# Substitutions in an antibody Fv against an RNA polymerase alpha C-terminal domain protein

The target was an RNA polymerase alpha subunit C-terminal domain-containing protein, or possibly one domain of it. Its site was a mostly helical surface on which a tyrosine lay among charged and polar side chains.

Target sequence: MEYEDFLDKLSNPARNALEYEGINNFEKLASLRKKELLSIHGIGPKSLPIVIECLNNVGMKLRE

Starting Fv: VH: QVQLVQSGAEVKKPGASVKVSCKAFGYSFANDLVHWVRQAPGQGLEWVGWIGPNGKTTNYAQKFQGRVTMTRDTSISTAYMELSRLRSDDTAVYYCARLLPRIPLKPEPEYWGQGTMVTVSS VL: DIQMTQSPSSVSASVGDRVTIACRASQSVITGLNWYQQRPGKAPQLLIYAASRLQSGVPSRFSGSGSGTDFTLTINSLQPEDFATYYCQQAYSPTPTFGGGTKLEIK

The predicted pose of the binder on its target:
Amino acid sequence: MEYEDFLDKLSNPARNALEYEGINNFEKLASLRKKELLSIHGIGPKSLPIVIECLNNVGMKLRE
Amino acid sequence: QVQLVQSGAEVKKPGASVKVSCKAFGYSFANDLVHWVRQAPGQGLEWVGWIGPNGKTTNYAQKFQGRVTMTRDTSISTAYMELSRLRSDDTAVYYCARLLPRIPLKPEPEYWGQGTMVTVSS
Amino acid sequence: DIQMTQSPSSVSASVGDRVTIACRASQSVITGLNWYQQRPGKAPQLLIYAASRLQSGVPSRFSGSGSGTDFTLTINSLQPEDFATYYCQQAYSPTPTFGGGTKLEIK
Repeated sequence: MEYEDFLDKLSNPARNALEYEGINNFEKLASLRKKELLSIHGIGPKSLPIVIECLNNVGMKLRE
Repeated sequence: QVQLVQSGAEVKKPGASVKVSCKAFGYSFANDLVHWVRQAPGQGLEWVGWIGPNGKTTNYAQKFQGRVTMTRDTSISTAYMELSRLRSDDTAVYYCARLLPRIPLKPEPEYWGQGTMVTVSS
Repeated sequence: DIQMTQSPSSVSASVGDRVTIACRASQSVITGLNWYQQRPGKAPQLLIYAASRLQSGVPSRFSGSGSGTDFTLTINSLQPEDFATYYCQQAYSPTPTFGGGTKLEIK
């Protein structure tokens, strides 16, 4: 799965938030802890399941 | 040495379109947002929008929705802003910029183009 | 959108003066607030980021303070090159917005 395919699953606010923060690939996304991800302006709890699912699809997970 | 170089001044009639280019030298902005900010003569700075690094995510100020299109060509390190259905109050200097995010990981310089004057007059 | 209100819109001052410029956000931006200097005919230049951090190469006579909704730029011992227009800008949301500007003029 390409990172763009992941972004397409997000709401526009969440997509814009990740792009604005410079999180533009799965490696950078996986470097975040859950709490750090949820602290981003525009990222809500509804985004979290999508992030977890897409990271799993590329063999990654959020930092513990 | 980093430089953002914009296309030259443009004079347009109302109803026309303008496309401004912004080329990066000494820096590939392949991983960065490119912002566009305008300034009408004697007025303040007004954010127009940004385009994301892969050219697919855009975010425009509400007043420009439907009239502005931002694109980029990473192979030549160039970003573009096209504004359609021009009006006299679109007369402004248009800047491209690499702005800092909310939480920069380390101190970094911002880069601004020199500005492109767009004059809309009948 | 988060609206940024600057005051005053202009100020006259002399070399050596201390100048204070205020910026208010319509909602909390925490410390996601930048200050820019713009000299006539030039692109804006970042002075202060994260409310209080000096950008590299900016003289120490510039300082920023505040958090939440109320922010201040202070210029101590004004120099001739400081006569310019100053803008605050919130970077907290993915839709950044600028204040209306404060023109600093020589008296």

Antibody residues carry the prefix H: (heavy) or L: (light) and are numbered sequentially along each chain. Target residues have no prefix.

In the starting model, H:L33, H:W50, L:P94 and L:P96 gathered around Y20. CDR-H2 also reached E4, R15, N16 and E19, while CDR-H3 met E21 and CDR-L3 met H41. All structures and binding outcomes described here were predicted, not measured.

Each mutant was compared with the parent sequence, meaning the best design up to that point.

## H:T57->D and H:I103->L

Combining H:T57->D in CDR-H2 with H:I103->L in CDR-H3 made the modelled interaction much stronger, and this mutant became the parent sequence. Aspartate replaced threonine's hydrogen bond to R15 with a salt bridge, although it lay near the like charge of E19. Where isoleucine had only grazed E21, leucine made a backbone hydrogen bond to it and packed against E21 and I40.

These gains apparently outweighed the loss of the H:R102 salt bridge to E21 and the L:Y92 hydrogen bond to H41. Neither substitution was tested alone.

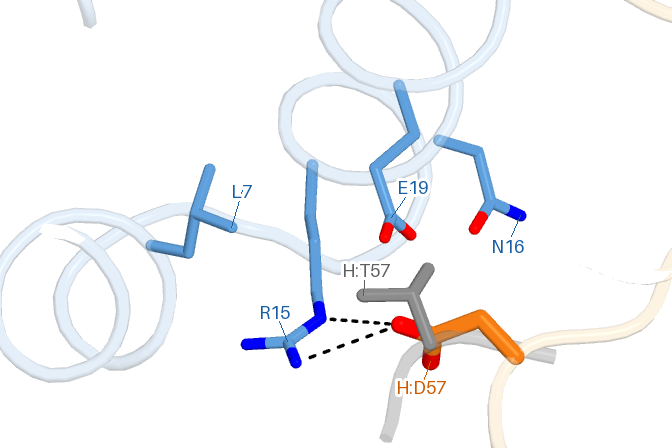
H:T57->D is shown with the old side chain in gray, the new one in orange, and target residues L7, R15, N16 and E19 in blue. In every panel, a dashed line is a polar contact in that particular model; a bond that most other predictions lack is treated as absent in the text.

## H:N31->F and H:D57->E

The mutant carrying H:N31->F in CDR-H1 and H:D57->E ranked far lower and was discarded. In the parent sequence, H:N31 had brushed N24 and H:D57 had paired with R15. No reliable complex was predicted for the mutant, so the effects of the bulky ring and the longer acid could not be traced.

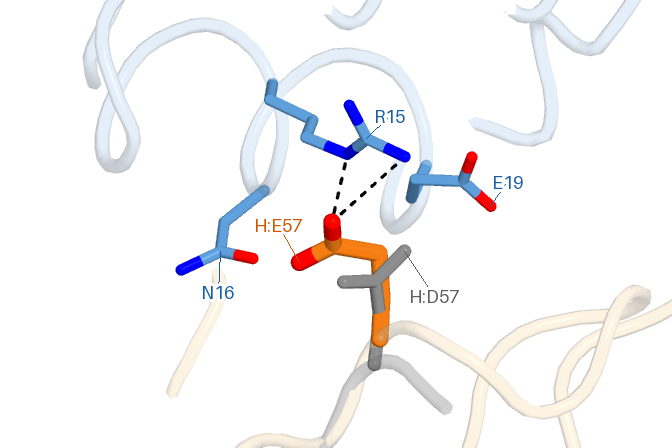
H:D57->E is shown beside R15, N16 and E19.

## H:R102->F

With H:R102->F in CDR-H3, the design ranked higher, and the substitution was kept. Arginine had hydrogen-bonded to S39, including its backbone. Phenylalanine rested against S39 instead and preserved the backbone hydrogen bond to E21, while neighbouring H:L103 gained contact with E36. This patch seemed to reward nonpolar packing over a flexible, charged side chain.

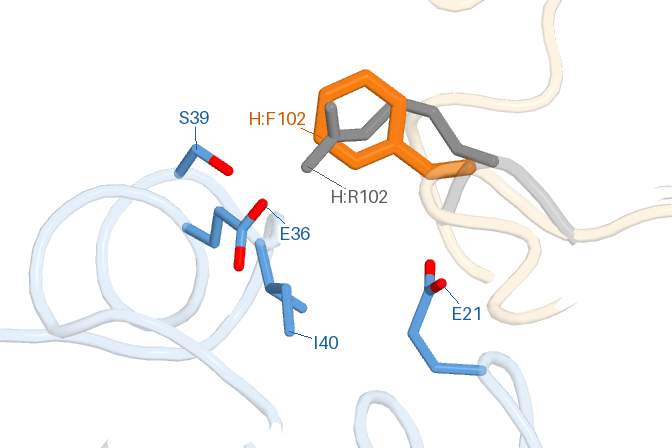
H:R102->F is shown with E21, E36, S39 and I40.

## L:A91->M

The CDR-L3 substitution L:A91->M greatly weakened the modelled interaction and was rejected. The backbone hydrogen bond from this position to Y20 survived, but H:P101 lost its packing against the same tyrosine. The longer side chain probably disturbed the fit of the two chains around the ring.

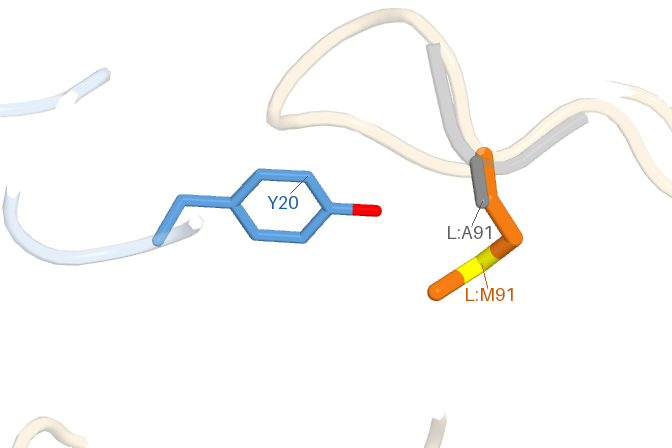
L:A91->M is shown next to Y20.

## H:G52->S

Introducing H:G52->S into CDR-H2 left the ranking about the same, so the parent sequence was retained. Glycine had made no consistent target contact, and serine only skimmed E19. There appeared to be room for a small side chain, but little for it to do.

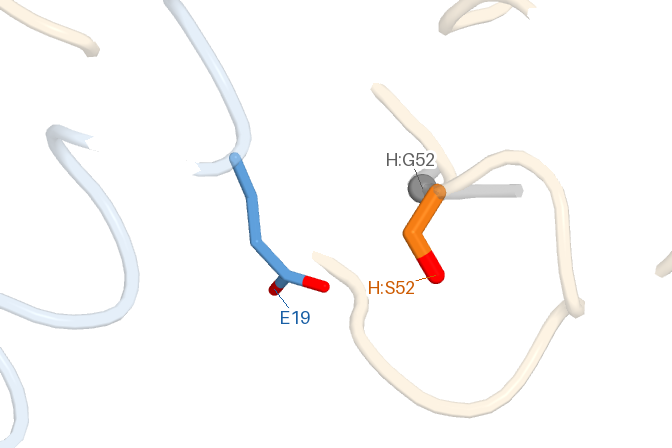
H:G52->S is shown near E19.

## H:N31->G and H:P101->Y

Together, H:N31->G and the CDR-H3 substitution H:P101->Y ranked far lower, and neither was kept. Glycine turned a marginal contact with N24 into a backbone hydrogen bond. Proline had lain against Y20 and E21, whereas tyrosine lay against E21 and G22, and the packing of H:F102 shifted from S39 to E21. Drawing the loop away from Y20 was a plausible cause, though the glycine could also have contributed.

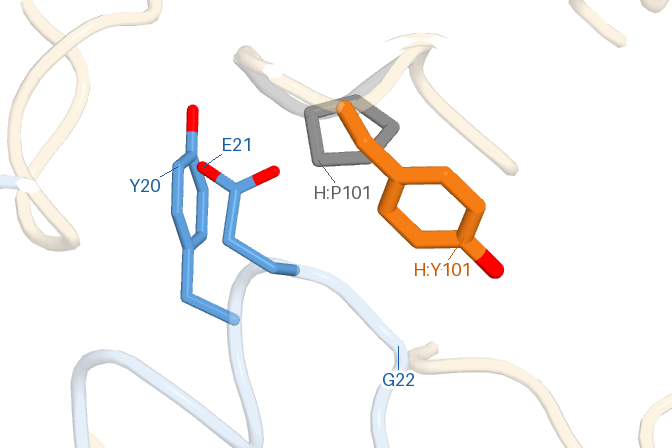
H:P101->Y is shown with Y20, E21 and G22.

## H:W50->M and H:N54->H

The modelled interaction became much weaker with H:W50->M and H:N54->H, both in CDR-H2, and the pair was dropped. Tryptophan had spanned N16, E19 and Y20, but methionine reached only Y20. Histidine lost asparagine's faint contacts with E4, R15 and E19.

Elsewhere, H:H35 and H:P101 lost their packing against Y20, and the H:D57 salt bridge broke. New contacts of H:P53 with E19, H:F102 with I40 and L:I30 with S39 did not compensate. The broad indole ring may have held the interface in register.

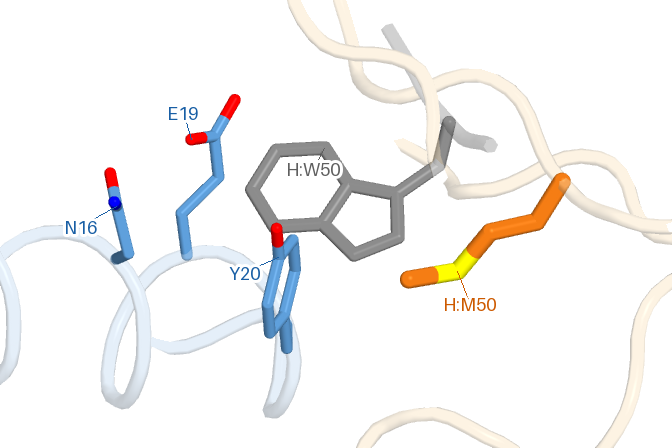
H:W50->M is shown with N16, E19 and Y20.

## H:D57->T and L:P94->A

Pairing the reversion H:D57->T with L:P94->A in CDR-L3 left the modelled interaction essentially unchanged, and the parent sequence stood. Threonine exchanged the salt bridge for hydrogen bonds to R15 and E19 and removed the like charge near E19. Alanine kept proline's contact with Y20 but not those with A17 and H41. Either both changes mattered little or their effects cancelled.

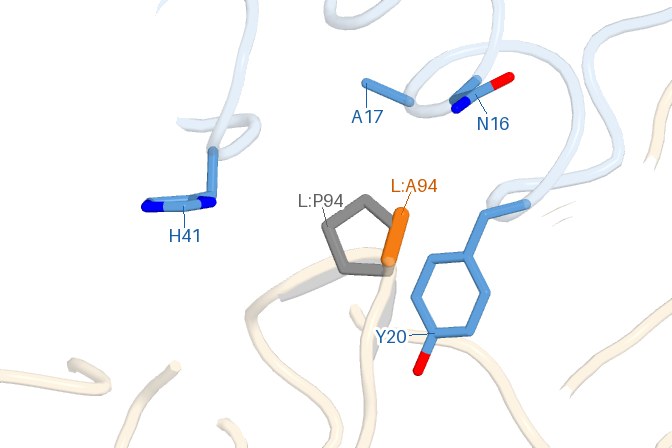
L:P94->A is shown with N16, A17, Y20 and H41.

## H:L33->F and H:L103->W

A mutant with H:L33->F in CDR-H1 and H:L103->W ranked far below the parent sequence and was set aside. H:L33 had fitted against E19 and Y20, and H:L103 against E36 and I40. Larger aromatic groups may have overfilled either space, but the predicted complex was too uncertain to show this.

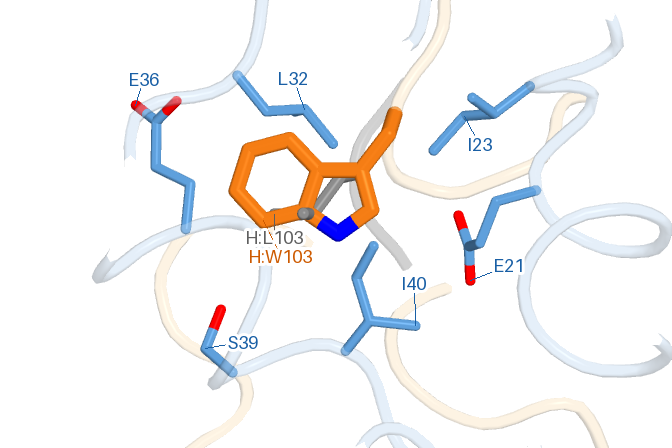
H:L103->W is shown among E21, I23, L32, E36, S39 and I40.

## H:H35->V and H:F102->L

The ranking fell sharply with H:H35->V in CDR-H1 and H:F102->L, so neither was carried forward. Histidine had packed against Y20 and phenylalanine against S39. Smaller aliphatic side chains might have left gaps, although the mutant could not be placed on the target with confidence.

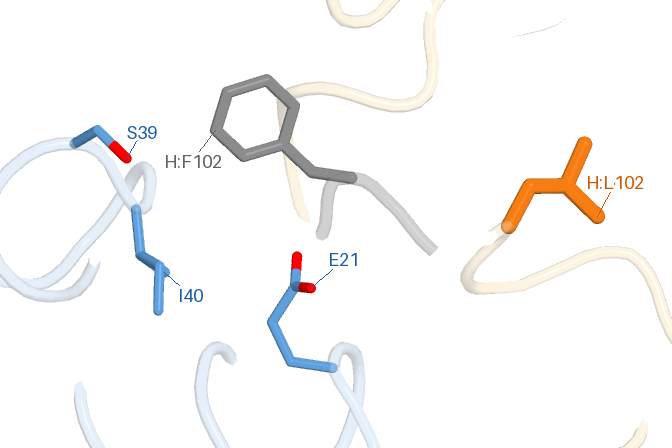
H:F102->L is overlaid on the parent's pose, with E21, S39 and I40.

## H:H35->I and L:A91->F

Substituting H:H35->I and L:A91->F gave a much weaker modelled interaction, and the mutant was rejected. Both original residues had engaged Y20, histidine by packing and alanine through its backbone. No dependable binding geometry emerged. Crowding at L:A91 would fit the earlier methionine result, but loss of the histidine could not be excluded as a cause.

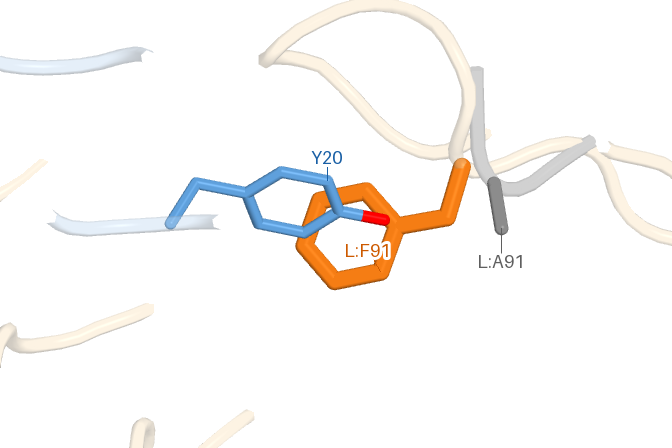
L:A91->F is superimposed on the parent's pose beside Y20.

## H:D57->S and H:P109->G

The mutant bearing H:D57->S and, in CDR-H3, H:P109->G ranked about level with the parent sequence and was not adopted. Serine gave up the R15 salt bridge and hydrogen-bonded to E19. Neither H:P109 nor its replacement made steady target contact. As with threonine, a small neutral hydrogen-bonding residue seemed an adequate alternative to aspartate.

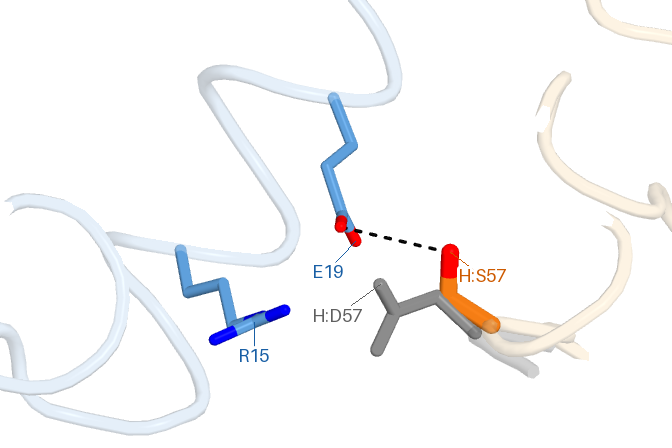
H:D57->S is shown with R15 and E19.

## H:W50->I and H:N54->Y

With H:W50->I and H:N54->Y, the design ranked far lower and was discarded. The prediction gave no trustworthy arrangement from which to read new contacts. Losing tryptophan's broad cover of N16, E19 and Y20 was again a likely cause, but the more peripheral H:N54 had again changed with it.

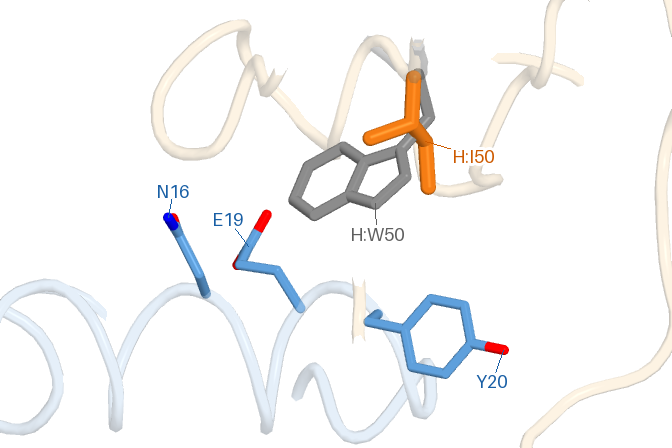
H:W50->I is laid onto the parent's pose, with N16, E19 and Y20.

## H:G52->S and L:P94->S

The modelled interaction grew stronger when H:G52->S was combined with L:P94->S, and both entered the parent sequence. H:S52 added only a glancing contact with E19. L:S94 packed against Y20, without proline's contacts to A17 and H41.

Because H:G52->S alone had been neutral, the gain appeared to require L:P94->S, either by itself or in concert with it. The contacts did not explain the improvement.

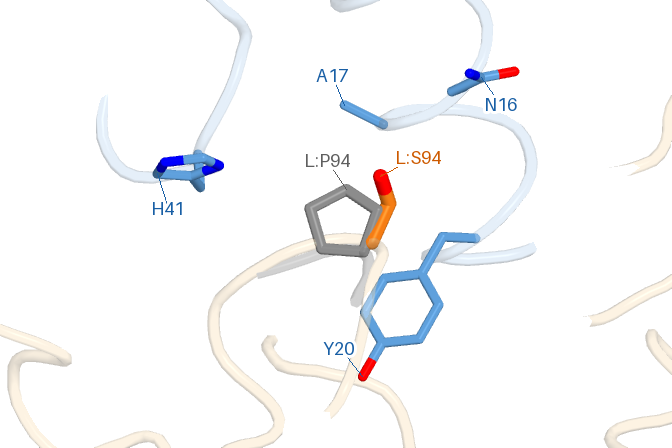
L:P94->S is shown with N16, A17, Y20 and H41.

## H:L100->Y and L:Y92->T

The combination of H:L100->Y in CDR-H3 and L:Y92->T in CDR-L3 ranked lower and was not kept. H:Y100, like the leucine before it, scarcely reached Y20. L:Y92 had packed against H41, whereas threonine made only slight contact with Y20, E21 and H41. The lost aromatic packing was the likelier cause, though it was not isolated.

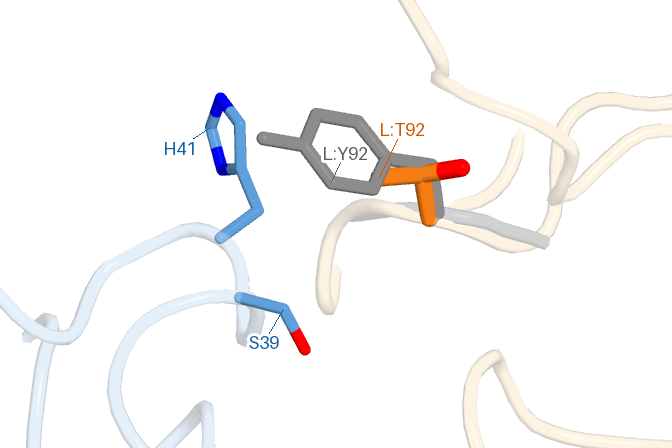
L:Y92->T is shown near S39 and H41.

## H:L103->K

On its own, H:L103->K weakened the modelled interaction, so leucine stayed. Lysine preserved the backbone hydrogen bond to E21 but lost the packing against E36 and I40, and H:F102 no longer rested on S39. Despite the nearby glutamates, it formed no salt bridge, suggesting that hydrophobic fit mattered more here than complementary charge.

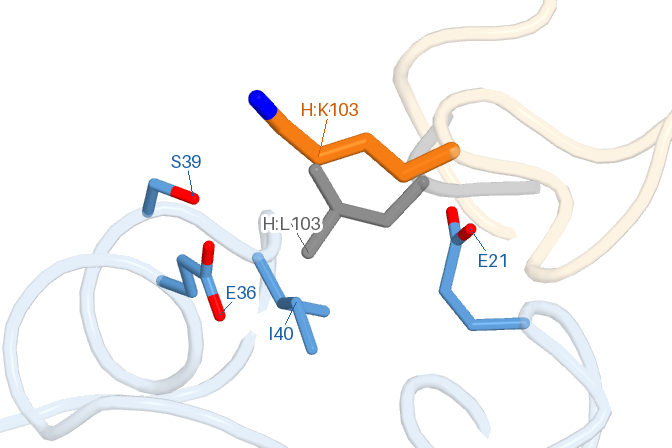
H:L103->K is shown with E21, E36, S39 and I40.

## H:W50->N and H:D57->Q

The mutant with H:W50->N and H:D57->Q ranked far lower, leaving the parent sequence in place. It lacked both the ring that had covered N16, E19 and Y20 and the charge that had paired with R15, and its position on the target was unresolved. Since neutral replacements for H:D57 had been tolerated, suspicion fell mainly on the loss of tryptophan.

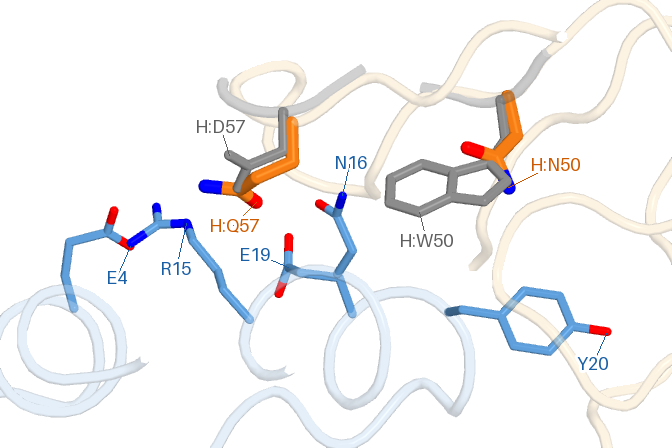
H:W50->N and H:D57->Q are overlaid on the parent's pose, with E4, R15, N16, E19 and Y20.

## The resulting design and the target's preferences

The best design carried H:G52->S, H:T57->D, H:R102->F, H:I103->L and L:P94->S. It ranked far higher than the starting Fv, and its interface was predicted with confidence.

Final Fv: VH: QVQLVQSGAEVKKPGASVKVSCKAFGYSFANDLVHWVRQAPGQGLEWVGWISPNGKDTNYAQKFQGRVTMTRDTSISTAYMELSRLRSDDTAVYYCARLLPFLPLKPEPEYWGQGTMVTVSS VL: DIQMTQSPSSVSASVGDRVTIACRASQSVITGLNWYQQRPGKAPQLLIYAASRLQSGVPSRFSGSGSGTDFTLTINSLQPEDFATYYCQQAYSSTPTFGGGTKLEIK

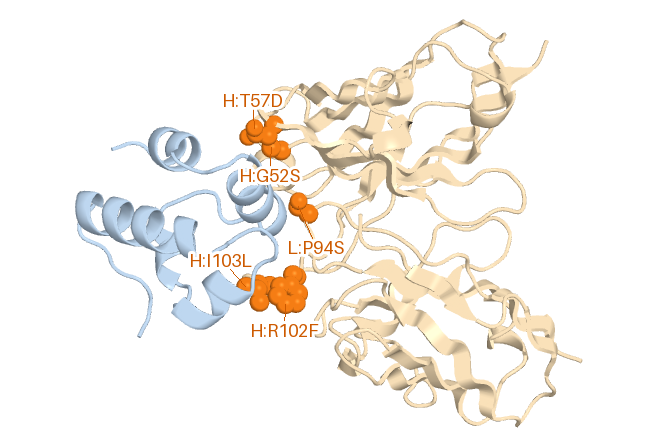
The whole final complex is shown with the target in pale blue, the binder in pale orange, and side chains that differ from the start as orange spheres.

The predictions favored a close enclosure of Y20, built from the broad ring of H:W50 together with H:L33, H:H35, H:P101 and L:P96. Small residues suited the light-chain side: L:A91 bonded through its backbone, and L:S94 was favored in the company of H:S52.

Beyond this core, the models preferred an aromatic H:F102 against S39 and an aliphatic H:L103 against E36 and I40, both with backbone hydrogen bonds to E21. They also appeared to favor the ring of L:Y92 against H41. Near R15 and E19, a short polar residue such as H:D57 seemed sufficient, with threonine or serine comparable in the pairs tested.

The clearest things to avoid were added bulk at L:A91 and positive charge in place of H:F102 or H:L103. Every mutant that replaced H:W50, H:H35, H:L33 or H:P101 also ranked far lower, although each carried a second substitution. Overall, the predictions favored preserving the fit around Y20 and extending nonpolar packing toward S39 and I40.